User: The target is ferrous iron transport protein A from Alteromonadaceae.

Target sequence: MTLWDLPSKQQAIIISVKESLCVNVKERLSEMGVQNGREVQCVRKGPLGGPIVMQLGGSVFAIEENLAAQIEVEVRN

Starting minibinder: DSEEELLERIAEVILEILEKNNARNFFVKVEFRFGGKRVKEVEVEGLEEEEDEEKLDEILFEIAEKIREEVEEYLKEKEEKEEKEEEQ

Co-folded model of the target and the binder:
Amino acid sequence: MTLWDLPSKQQAIIISVKESLCVNVKERLSEMGVQNGREVQCVRKGPLGGPIVMQLGGSVFAIEENLAAQIEVEVRN
Amino acid sequence: DSEEELLERIAEVILEILEKNNARNFFVKVEFRFGGKRVKEVEVEGLEEEEDEEKLDEILFEIAEKIREEVEEYLKEKEEKEEKEEEQ
Repeated sequence: MTLWDLPSKQQAIIISVKESLCVNVKERLSEMGVQNGREVQCVRKGPLGGPIVMQLGGSVFAIEENLAAQIEVEVRN
Repeated sequence: DSEEELLERIAEVILEILEKNNARNFFVKVEFRFGGKRVKEVEVEGLEEEEDEEKLDEILFEIAEKIREEVEEYLKEKEEKEEKEEEQ
């Protein structure tokens, strides 16, 4: 599933960023902490089409739909 | 309740500012650190596909400024609650 699909308050593990993303974007996301194996929690979801807000470590991220749909995650309970 | 409440207030601020500016293709990262009851750092960086760097800078500045205000207000509310308990 993708980060965009993650329900509010749900935790997941980042699996990968889809290959279709530009190399510069993928590298920037990795530098900012979006990496395989990182645990994330959806904090809040904006209105339909609005960004999802997630927590990753000591950081809070707001990620718009197009980008969030390109980040693959796996739900862990 | 305490740190989770702050995270939710921060998330709301970010969402409101992004919606107000009709932001698209943005990825915004906010980092913050505390030293006791004071904000030590608020760092904001972003990623956008558009070349409008001035718009990006304005959005990031507004987010950082508003988050600093929100965190300081949260800490003030917590301090006031503790102060009343100490006055017994």

All structures and binding effects discussed here come from a prediction model, with none measured in a laboratory. What does L7F/R33S do?

Expert: Predicted affinity holds steady, so the starting sequence remains the working design. In the binder's first helix, F7 keeps leucine's contact with target Q55 and adds V60, while binder A11 loses target R44. Position 33 makes no lasting contact either way.

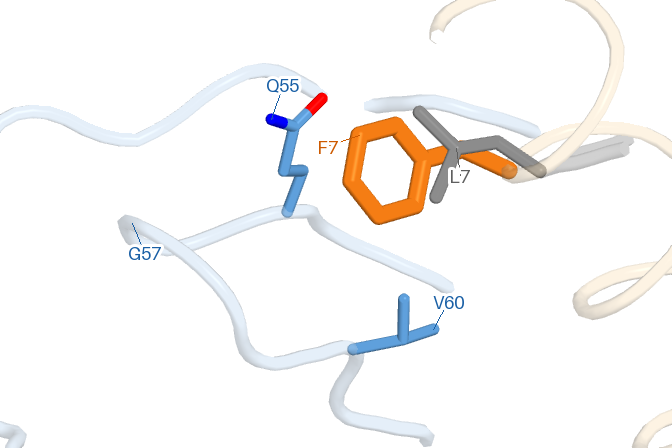
L7F beside target Q55, G57 and V60, with the old side chain gray, the new one orange and target residues blue. Here and below, any dashes link polar atoms that lie close in one sampled model; the text counts only contacts that most of the models share.

User: What about N22G/L56Y?

Expert: Computed binding is essentially unchanged, and neither mutation is kept. Binder positions 22, in a loop, and 56, in the second helix, stay off the interface.

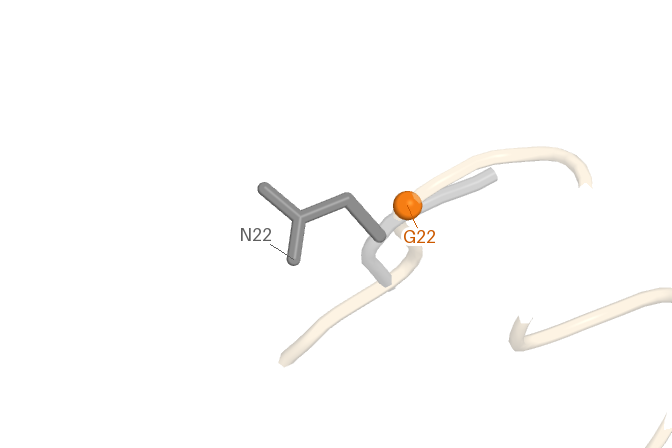
N22G, with no target residue near enough to draw.

User: And E8Q?

Expert: Predicted affinity stays level, so E8 remains. The binder trades a salt bridge to target K9 for hydrogen bonds to R44 and the V43 backbone, apparently an even exchange. Binder I10 also picks up target V60.

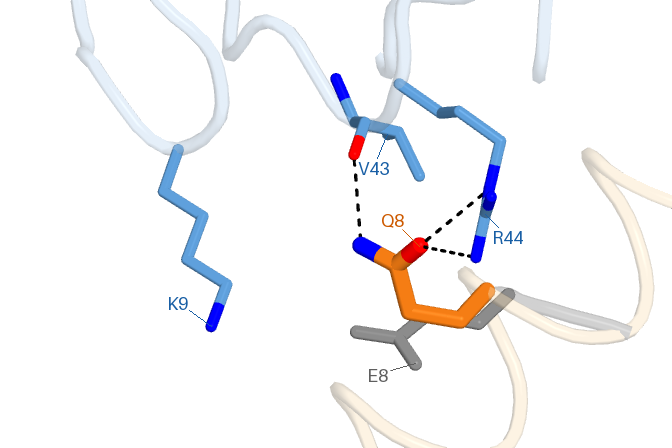
E8Q with target K9, V43 and R44.

User: How does A11L/F27R fare?

Expert: Predicted affinity falls sharply, and the pair is dropped. The model cannot place this binder reliably, so its contacts are unknown. Previously, binder A11 sat against target R44 and V53, and F27 against the hydrophobic L29, M32, V34, F61, I63 and L67. Leucine may crowd the first site, or arginine may bury a charge in the second.

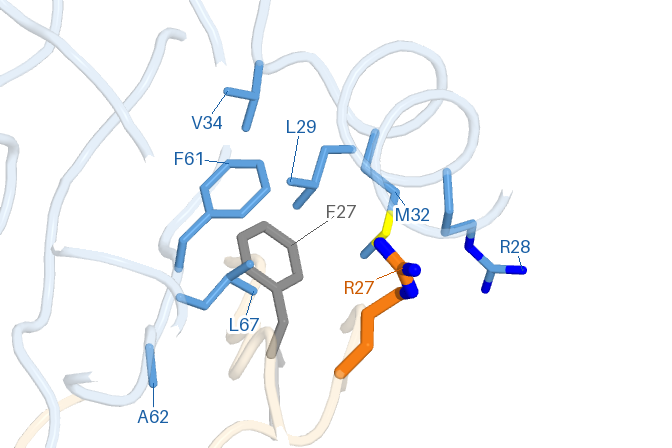
F27R laid onto the earlier pose, with target residues including L29, M32, F61 and L67.

User: What happens with F27V/F32V?

Expert: Computed binding goes up greatly, making this the working design. Both mutations lie in the binder's first strand. V27 touches only L29 and I63 of that target patch, V32 gives up phenylalanine's faint contact with target G58 and V60, and binder I10 gains V60. The contacts don't explain so large a gain. Valine favors strands and may let this one settle against the target, but neither mutation can be credited alone.

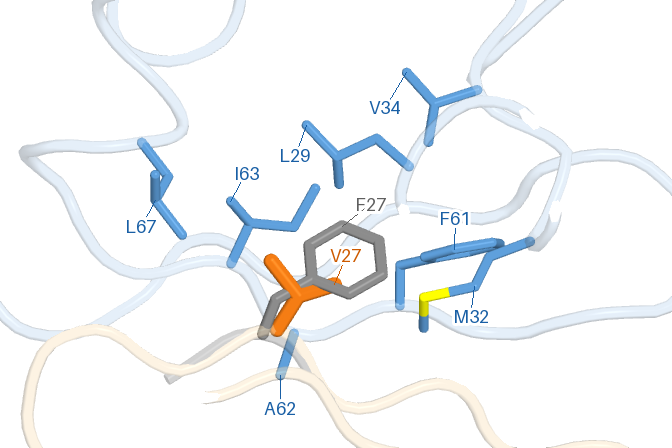
F27V with target residues including L29, M32, F61 and I63.

User: What does E8Q/L15M do on that background?

Expert: Predicted affinity hardly moves, and the working design stands. Binder Q8 again swaps target K9 for V43 and R44, and binder E4 also loses its salt bridge to K9. M15 retains leucine's contacts with target R44 and V53 but not G46 and P51.

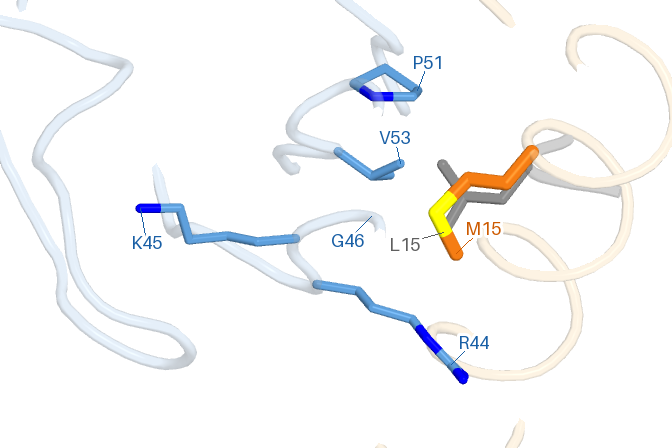
L15M with target R44, K45, G46, P51 and V53.

User: How about L18H/E31Y?

Expert: There is no real change in computed binding, so both are set aside. Binder L18 only grazed target P51 and A62, whereas H18 rests against P51 and hydrogen-bonds to E64. Binder Y31 leans on target G58, where glutamate brushed G58 and S59. Closer contact brings no evident benefit here.

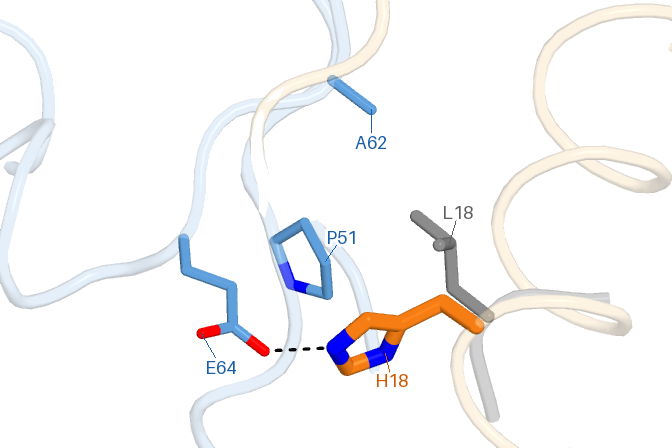
L18H with target P51, A62 and E64.

User: And I10V?

Expert: Predicted affinity is about the same, and I10 stays. Both side chains reach target V60 from the binder's first helix, suggesting that isoleucine's extra carbon is dispensable.

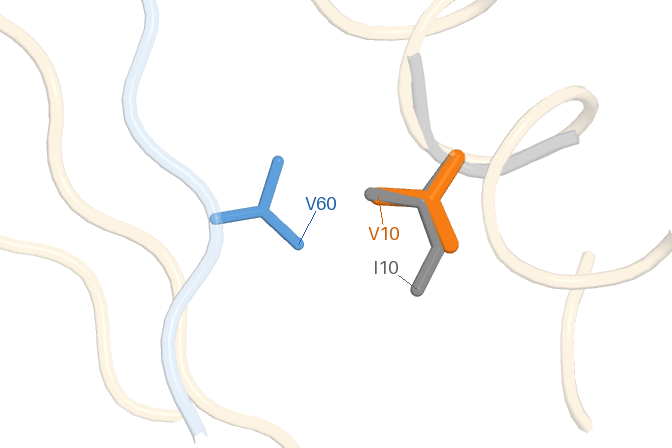
I10V with target V60.

User: What comes of K29L/E45R?

Expert: Computed binding goes down steeply, and the pair is discarded. Binder L29 still lies against target M32, S59 and F61, but cannot make lysine's hydrogen bond to the M32 backbone. In the second strand, R45 loses glutamate's salt bridge to target R28 and only skims E31 and M32. Binder G46 gains a backbone hydrogen bond to R28, while binder L7 loses target Q55. Either lost polar link could be responsible, as could placing a positive charge near R28.

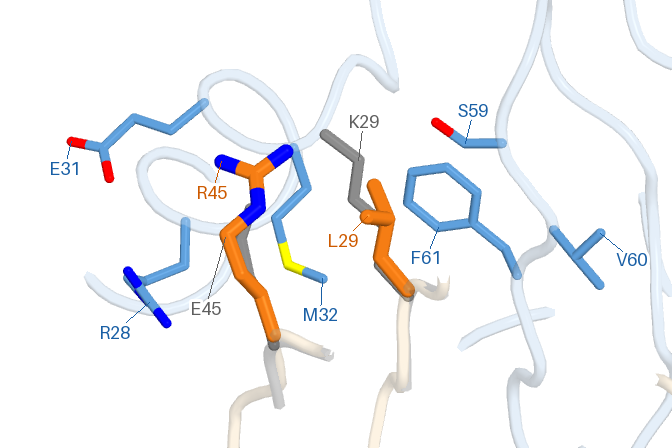
K29L/E45R with target residues including R28, M32, S59 and F61.

User: What about E8M/E12Y?

Expert: Predicted affinity shows little change, so neither is adopted. Binder M8 lies against target R44 instead of pairing with K9, and Y12 loses glutamate's marginal contact with R44.

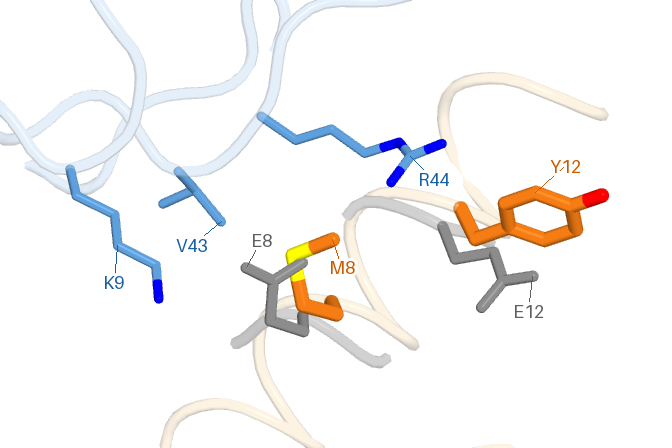
E8M/E12Y with target K9, V43 and R44.

User: And E16R/E31H?

Expert: Predicted affinity rises, and both enter the working design. Where binder E31 only brushed the target, H31 sits against G58 and hydrogen-bonds to its backbone and to S59. Binder position 16 has no lasting contact before or after. The histidine is thus the likelier cause, though a charge effect from R16 remains possible.

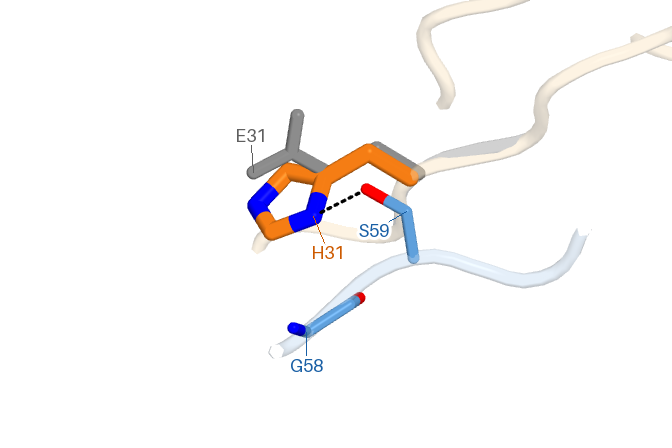
E31H with target G58 and S59.

User: How does L15W/E49Y do?

Expert: Computed binding goes down, so neither is retained. Binder L15 lay against target R44, P51 and V53; tryptophan keeps P51 but shifts toward G46 and P47. In a binder loop, Y49 newly reaches target V25 and L67, and binder V27 also gains L67. Tryptophan may be too bulky for leucine's place, although its effect isn't isolated.

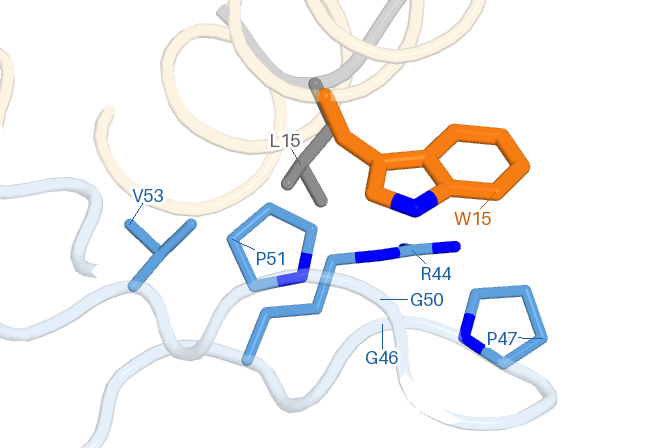
L15W with target residues including R44, P47, P51 and V53.

User: What does N25P do?

Expert: It makes predicted affinity rise and joins the working design. Binder N25 grazed target E64 and N66, proline grazes only E64, and neighboring F26 loses its packing against target P51, A62 and E64. These contacts don't account for the gain. Proline may stiffen the loop leading into the first strand.

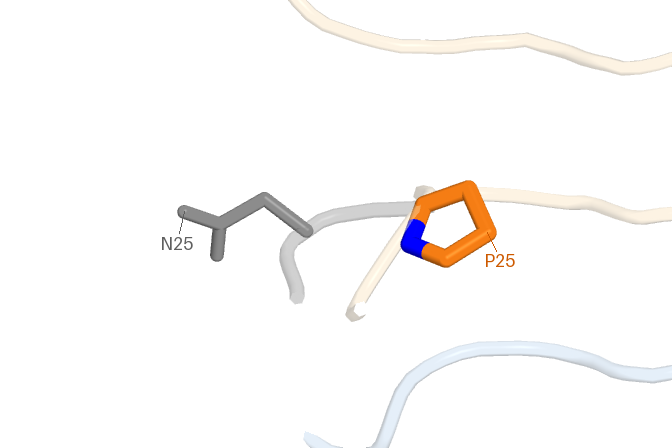
N25P, with the old binder laid onto the new pose and no target residue near enough to draw.

User: What about L7F/H31R?

Expert: Computed binding stays where it is, as does the working design. Binder F7 adds target V60 to V43 and Q55, while R31 loses histidine's hydrogen bonds to target G58 and S59. The effects might cancel, but L7F brought no gain alongside R33S either, so those bonds may not be essential.

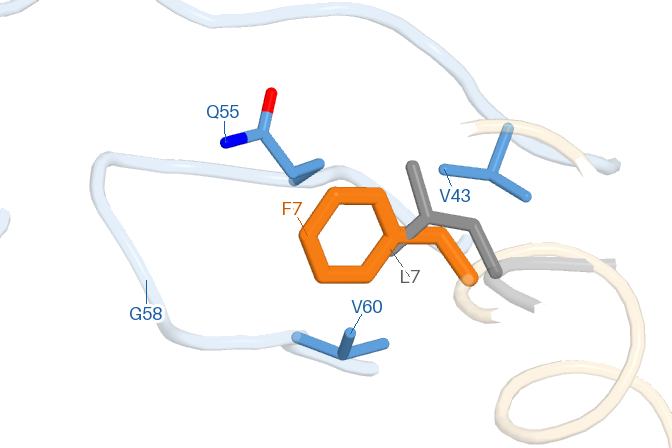
L7F with target V43, Q55, G58 and V60.

User: And E3K/F26L?

Expert: Predicted affinity is much as before, and the pair is left out. Binder K3 loses glutamate's hydrogen bond to target Q55. Binder L26 keeps the hydrogen bond to target E64, which runs between backbones and needs no aromatic ring.

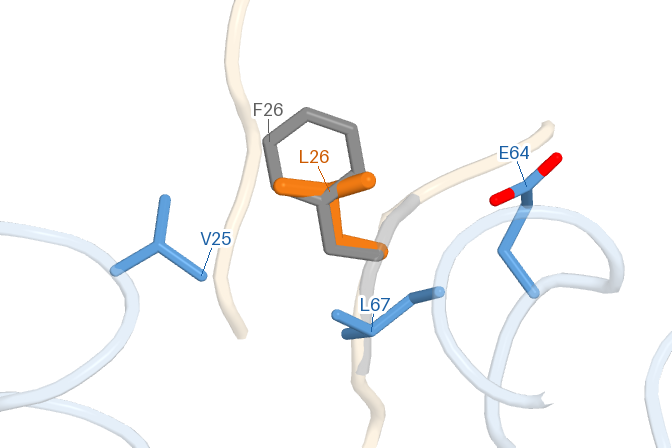
F26L with target V25, E64 and L67.

User: What happens with D1S/E8D?

Expert: Computed binding goes up, and this becomes the working design. The shorter acid at binder position 8 forms a salt bridge with target R44 instead of K9, while position 1 stays clear of the target. Glutamine and methionine also reached R44 without a gain, so charge pairing plausibly matters, though D1S may contribute.

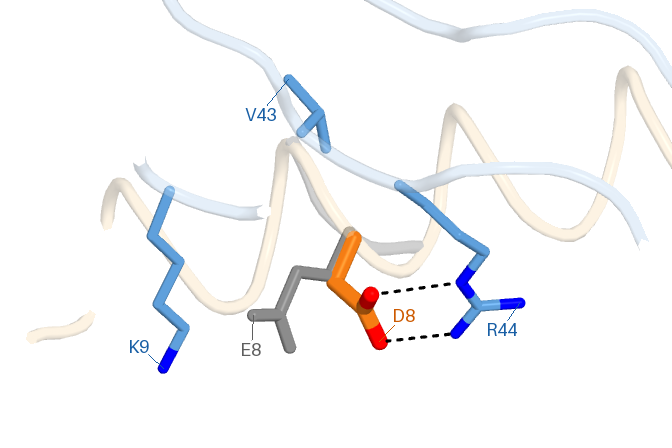
E8D with target K9, V43 and R44.

User: Which design is best overall, and what does this target want?

Expert: The best carries D1S/E8D/E16R/N25P/F27V/E31H/F32V. Its predicted affinity rises far above that of the start, and its interface is modelled with confidence.

Final sequence: SSEEELLDRIAEVILRILEKNNARPFVVKVHVRFGGKRVKEVEVEGLEEEEDEEKLDEILFEIAEKIREEVEEYLKEKEEKEEKEEEQ

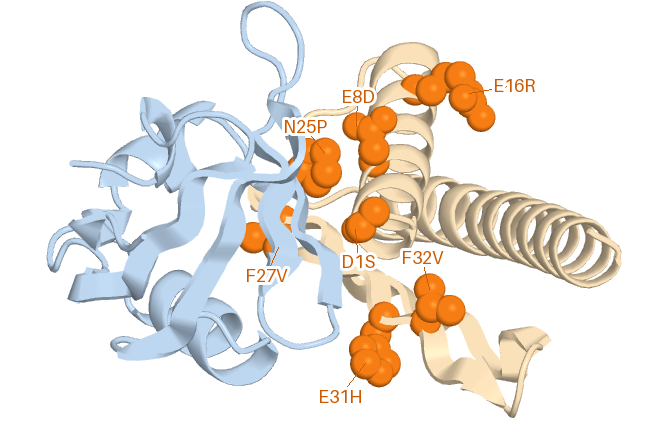
The final complex, with the target pale blue, the binder pale orange and side chains that differ from the start as orange spheres.

The predictions favor a binder strand whose backbone at positions 26, 28 and 30 hydrogen-bonds to target E64, A62 and V60. Along it, they favor valines at 27 and 32, tested only together, with V27 finally resting against target M32 and F61. Proline suits position 25, K29 reaches the target's M32 backbone, and H31 bonds to target G58 and S59, though arginine seems tolerated there.

On the binder's helix, modest hydrophobic side chains suffice: L7 against target V43 and Q55, I10 against V60, A11 against V53, and L15 against R44, G46, P51 and V53. Acids suit the target's arginines, with binder D8 facing R44 and binder E45 facing R28.

The predictions argue against bulk at binder position 11 combined with charge at 27, against replacing K29 and E45 with leucine and arginine, and against tryptophan at 15 combined with tyrosine at 49. Each warning rests on a pair of mutations, so the responsible one remains uncertain.